The starting design was an antibody Fv set against a largely helical face of the ribonuclease VapC from a DPANN group archaeon.

Target: MILLDTDIFIDHLRNVKSALDFFESLQQRDDVFFSAITEAELIAGSENNDPEKKEVLLHFLFCWNKIEVTNPIAVLAGDLKRKYNFLLPDAIIAATALHNNMEILTRNLKDFKKIKGLIVKAPY

Starting design: VH: EVQLVESGGGLVQPGGSLRLSCAASGFTIKSYFVHWVRQAPGKGLEWVARILPVYGMTRYADSVKGRFTISADTSKNTAYLQMNSLRAEDTAVYYCSRYLSADYGSKPVWGQGTLVTVSS VL: DIQMTQSPSSLSASVGDRVTITCRASQDIDDYLAWYQQKPGKAPKLLIYSADILESGVPSRFSGSRSGTDFTLTISSLQPEDFATYYCQQGYKLPLTFGQGTKVEIK

Numbering is sequential along each chain. H: and L: mark the antibody's heavy and light chains, and unprefixed residues are the target's. Every structure and outcome here came from a prediction, with nothing measured at the bench.

The heavy chain held the interface. H:Tyr32, H:Phe33, H:Leu52 and H:Tyr99 surrounded His59, while H:Phe33 and H:Ser101 met Phe62. In CDR-H2, H:Tyr55 lay against His12, Val56 and Phe60, and H:Met57 against Gln27 and Trp64. H:Ser31 hydrogen-bonded to Glu52, H:Thr58 to Gln27 and Gln28, and H:Arg59 formed a salt bridge with Asp30.

Round one tried H:Met57→Phe + L:Tyr92→Phe, and predicted binding improved. The new ring at H:57 kept methionine's partners and added Phe23, Glu24 and Phe60, as might be expected of a broad, nonpolar side chain in an aromatic patch. L:92 only grazed Phe62 before and after, and H:Tyr32 lost Glu55. The contacts pointed to H:Phe57, though the edits were not separated. Both entered the baseline, the leading design on which each new round was built.

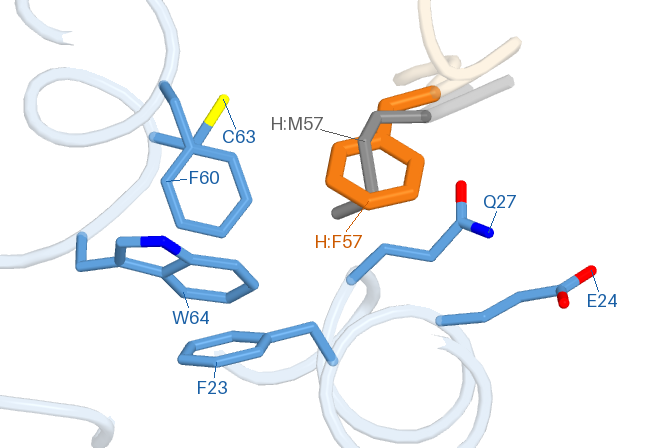
H:Met57→Phe near Phe23, Gln27, Phe60 and Trp64, with the old side chain gray, the new one orange and target residues blue. Each close-up shows one of several predicted models, with close polar atoms joined by dashes; the text counts only contacts that most of the models share.

Round two, H:Ser31→Ile + H:Leu52→Gln + H:Leu100→Thr + H:Ser101→Met, was strongly disfavored by the calculation. The antibody could no longer be placed reliably. Three of the replaced residues had touched His59, so disturbing its surroundings may have been costly, but no single edit could be blamed.

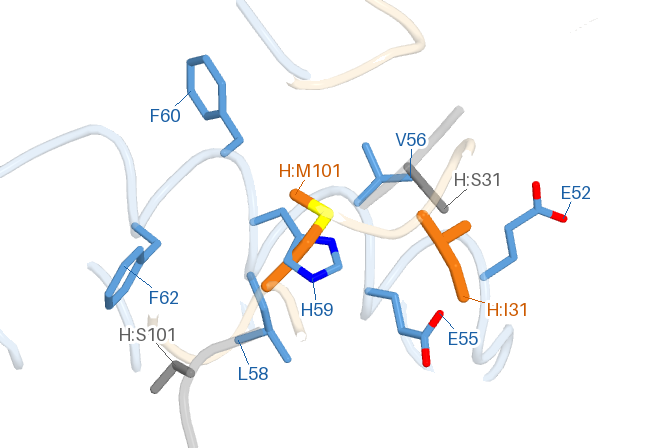
H:Ser31→Ile and H:Ser101→Met, laid onto the earlier pose, near Glu52, His59 and Phe62.

With H:Phe57→Leu in round three, predicted affinity fell. Leucine kept Gln27 and Phe60 but lost Phe23, Glu24 and Trp64. H:Leu52 picked up Phe60, while H:Arg59 drew away from Gln28 and H:Leu100 from His59. Being hydrophobic was apparently not enough at H:57, where the ring covered more of the patch. Phenylalanine stayed.

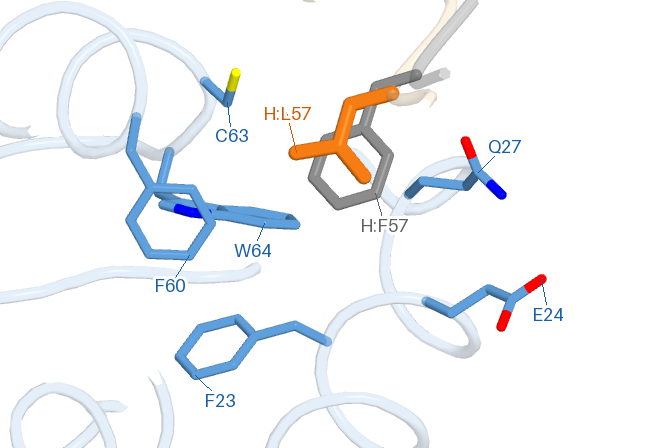
H:Phe57→Leu among Phe23, Glu24, Gln27, Phe60 and Trp64.

Round four made the CDR-H3 edit H:Ser101→Arg, and predicted affinity rose. Serine had by then been only brushing Phe62, whereas arginine rested against it, plausibly because a long, flat-ended side chain suits an aromatic ring. H:Tyr32 also regained Glu55, and H:Arg59 hydrogen-bonded to the backbone of Gln27 and Arg29, although H:Ser31 lost its backbone bond to His59. H:Arg101 joined the baseline.

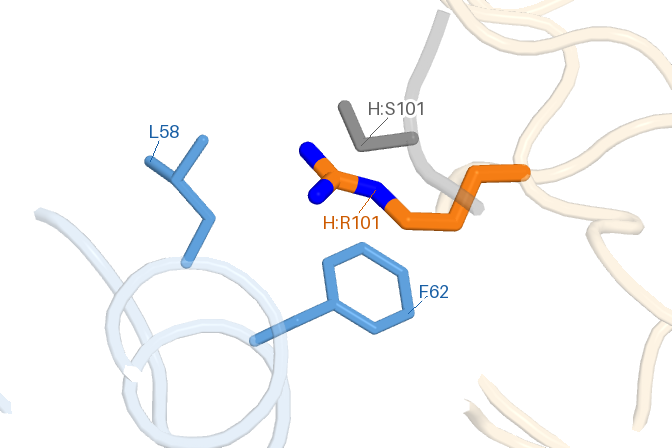
H:Ser101→Arg beside Leu58 and Phe62.

In round five, H:Gly105→Tyr reduced predicted binding. Neither residue made lasting contact with the target, so the effect was probably indirect, perhaps through the shape of CDR-H3. H:Arg59 lost its backbone hydrogen bonds, and L:Asp30 came close to the likewise negative Glu68. Glycine was retained.

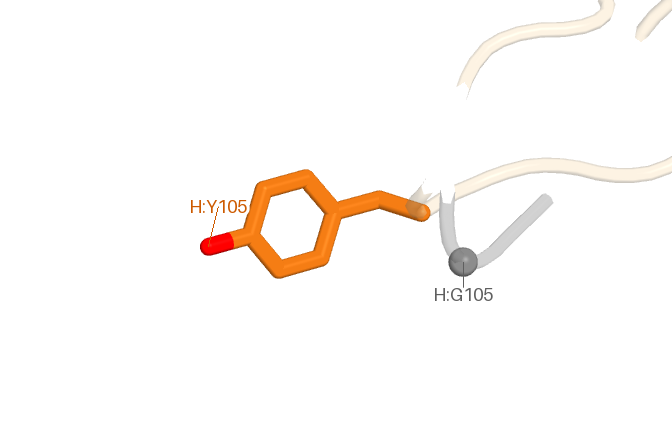
H:Gly105→Tyr, with no target residue near enough to draw.

Round six combined H:Tyr32→His + H:Phe57→Lys + H:Arg59→Phe + H:Tyr99→Arg, and predicted affinity dropped sharply. No dependable binding geometry emerged. The set offered a charge to the aromatic patch, removed Asp30's salt-bridge partner and changed two neighbors of His59, any of which might have mattered.

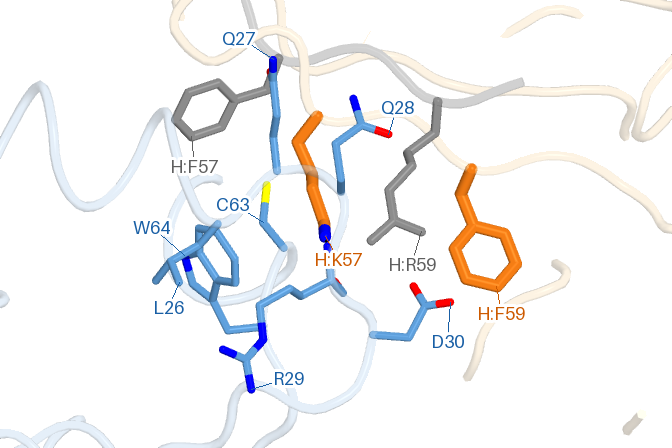
H:Phe57→Lys and H:Arg59→Phe near Gln27, Asp30 and Trp64.

Round seven tried H:Phe57→Arg alone, which the calculation heavily disfavored. One edit was enough to leave the complex without a trustworthy arrangement. The patch around Phe23, Phe60 and Trp64 seemed to accommodate a charged group poorly, which also made the previous round's lysine a likely culprit. The baseline held.

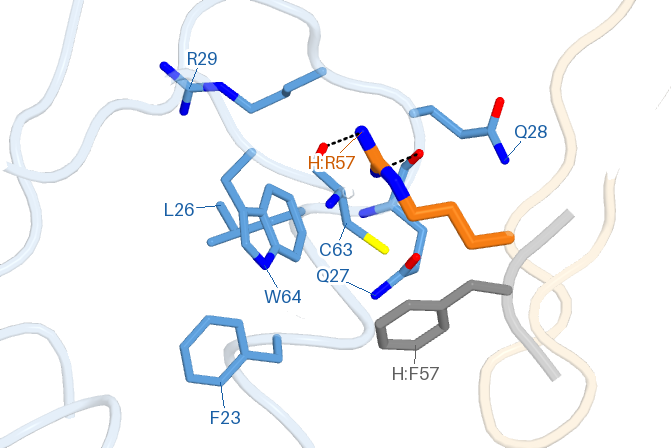
H:Phe57→Arg near Phe23, Gln27 and Trp64.

For H:Arg59→Lys + L:Phe92→His, in round eight, predicted binding was reduced. Lysine preserved the salt bridge to Asp30 but not the hydrogen bonds to the Gln27 and Arg29 backbone, while L:92 stayed at the fringe of Phe62. Arginine's wider spread of hydrogen-bond donors may fit this loop better, though the light-chain edit could have contributed. Neither was kept.

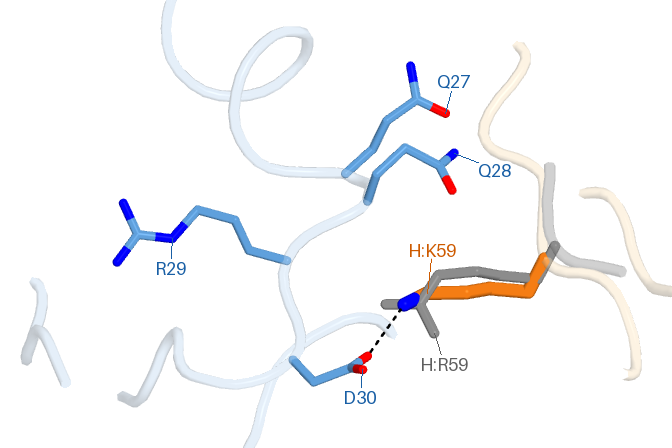
H:Arg59→Lys beside Gln27, Arg29 and Asp30.

Round nine brought H:Leu52→Phe + H:Arg59→Pro, and predicted affinity fell steeply. The binding mode became uncertain. Proline could not pair with Asp30 and may have strained the backbone, while phenylalanine may have crowded His59. Both were discarded.

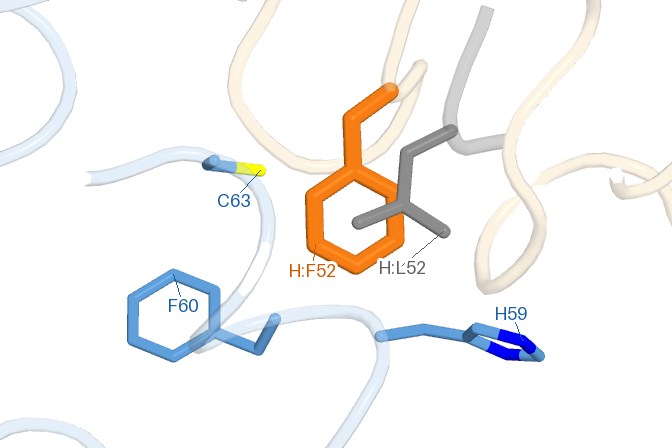
H:Leu52→Phe near His59, Phe60 and Cys63.

In round ten, H:Tyr55→Phe + H:Tyr99→Asp + H:Arg101→Tyr + L:Phe92→Lys was favored by the calculation. H:Phe55 kept His12 and Phe60 and recovered Val56, suggesting that this mostly nonpolar spot had no need of a hydroxyl. H:Asp99 still touched His59 and now hydrogen-bonded to it, a natural pairing of carboxylate and imidazole. H:Tyr101 took over the Phe62 contact with a ring of its own, and L:Lys92 remained peripheral.

H:Ser31 also recovered its backbone bond to His59. H:Arg59 lost its bonds to the target backbone, so those were evidently dispensable here. The credit could not be divided, and all four edits went into the baseline.

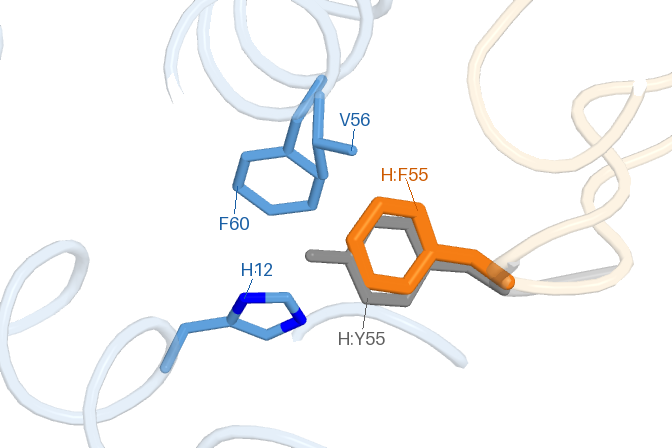
H:Tyr55→Phe beside His12, Val56 and Phe60.

Round eleven tried H:Tyr32→Lys + H:Phe33→Tyr + H:Leu52→Gln + H:Tyr101→Thr, and predicted binding was greatly reduced. The antibody found no convincing position. The replaced residues had together covered Glu55, His59, Phe62 and Cys63, so more polar or smaller substitutes plausibly undermined the center of the interface. The baseline stood.

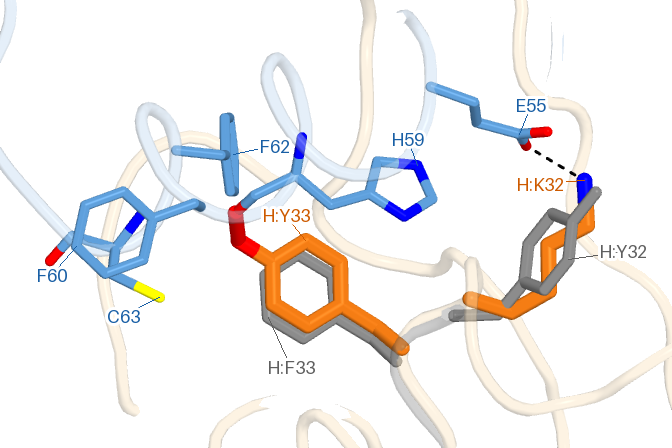
H:Phe33→Tyr and H:Tyr32→Lys near Glu55, His59, Phe62 and Cys63.

After H:Tyr32→His + H:Asp103→Ser in round twelve, predicted binding was essentially unchanged. Histidine kept tyrosine's contacts with Glu55 and His59 and added a hydrogen bond to Glu55. H:Ser103 reached Phe62, which aspartate had not, but H:Asp99 lost its hydrogen bond to His59. Gains and losses may have canceled, and the edits were not adopted.

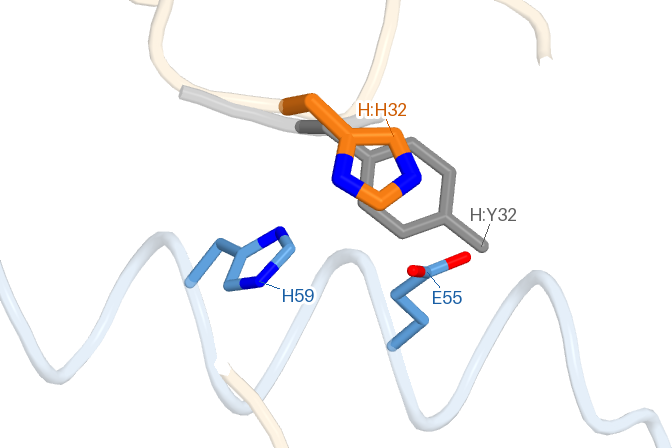
H:Tyr32→His beside Glu55 and His59.

Round thirteen, H:Tyr32→Asn + H:Leu52→His + H:Val54→Thr + H:Tyr104→Phe, lowered predicted affinity markedly. Asparagine lost Glu55 and scarcely reached His59, and H:Phe104 lacked the Phe62 contact that tyrosine had made. H:His52 still met His59, and H:54 stayed at the edge of Val56. Thinner coverage of that helix was a plausible cause, and the set was dropped.

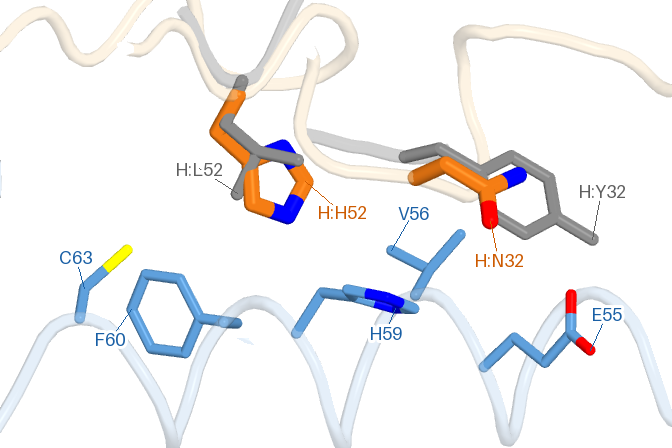
H:Leu52→His and H:Tyr32→Asn near Glu55, His59 and Phe60.

In round fourteen, the calculation disfavored H:Tyr32→Ser + H:Arg50→Ser + H:Tyr104→Asn + H:Gly105→Ser. The shorter side chains let go of Glu55 and most of His59 at H:32, a faint Cys63 contact at H:50, and Phe62 at H:104, while H:105 remained out of contact. CDR-H2 seemed to shift too, as H:Phe57 traded Gln27 and Phe60 for Cys63 and the Asp30 salt bridge broke. New hydrogen bonds from H:Gly56 to Gln27 and H:Thr58 to Gln28 apparently did not compensate, and the baseline remained.

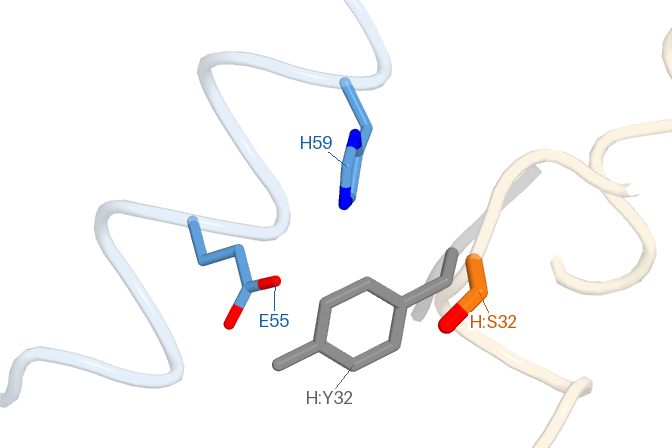
H:Tyr32→Ser beside Glu55 and His59.

Round fifteen made the edit H:Tyr104→Met, and predicted affinity stayed about level. Methionine kept Phe62 and also touched His59, so a flexible nonpolar chain could apparently stand in for this ring. With no clear gain, tyrosine stayed.

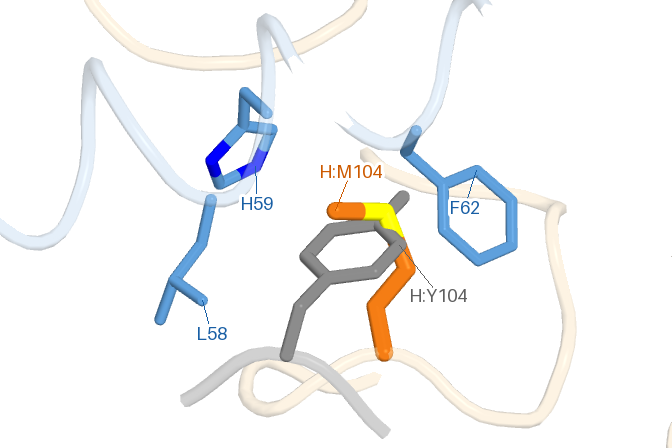
H:Tyr104→Met near Leu58, His59 and Phe62.

The best design overall was therefore the one from round ten. It differed from the start by H:Tyr55→Phe + H:Met57→Phe + H:Tyr99→Asp + H:Ser101→Tyr + L:Tyr92→Lys. Its predicted binding was much improved, although confidence in the modelled interface was only moderate.

Final design: VH: EVQLVESGGGLVQPGGSLRLSCAASGFTIKSYFVHWVRQAPGKGLEWVARILPVFGFTRYADSVKGRFTISADTSKNTAYLQMNSLRAEDTAVYYCSRDLYADYGSKPVWGQGTLVTVSS VL: DIQMTQSPSSLSASVGDRVTITCRASQDIDDYLAWYQQKPGKAPKLLIYSADILESGVPSRFSGSRSGTDFTLTISSLQPEDFATYYCQQGKKLPLTFGQGTKVEIK

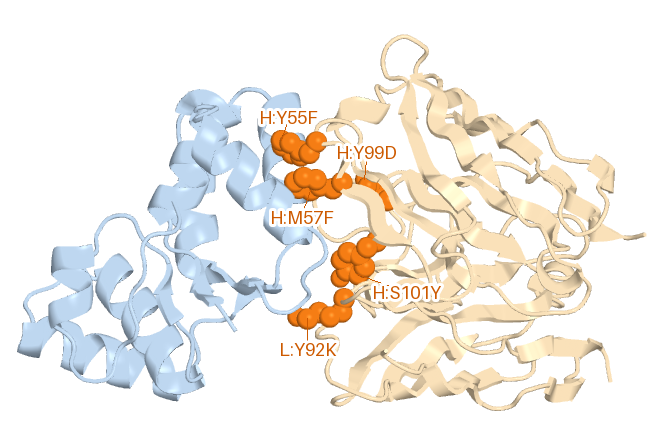
The whole final complex, with the target pale blue, the antibody pale orange and side chains that differ from the start as orange spheres.

What the predictions favored against this target was broad coverage of its aromatic residues, with polar partners alongside. The clearest preference was for phenylalanine at H:57, spanning Phe23, Phe60 and Trp64, where leucine did worse and arginine far worse. The best design also put a nonpolar ring at H:55 against Val56 and Phe60, and substantial side chains at H:101 and H:104 against Phe62. Around His59 it had a ring at H:32, phenylalanine at H:33, leucine at H:52 and a hydrogen-bond acceptor at H:99, while arginine at H:59 paired with Asp30. These preferences were less certain where edits had come in groups.

The predictions argued against charge at H:57 and a bulky ring at H:105. More tentatively, they disfavored shrinking H:32, replacing H:Leu52 or H:Arg59, and exchanging several of the side chains around His59 and Phe62 for small polar ones at once.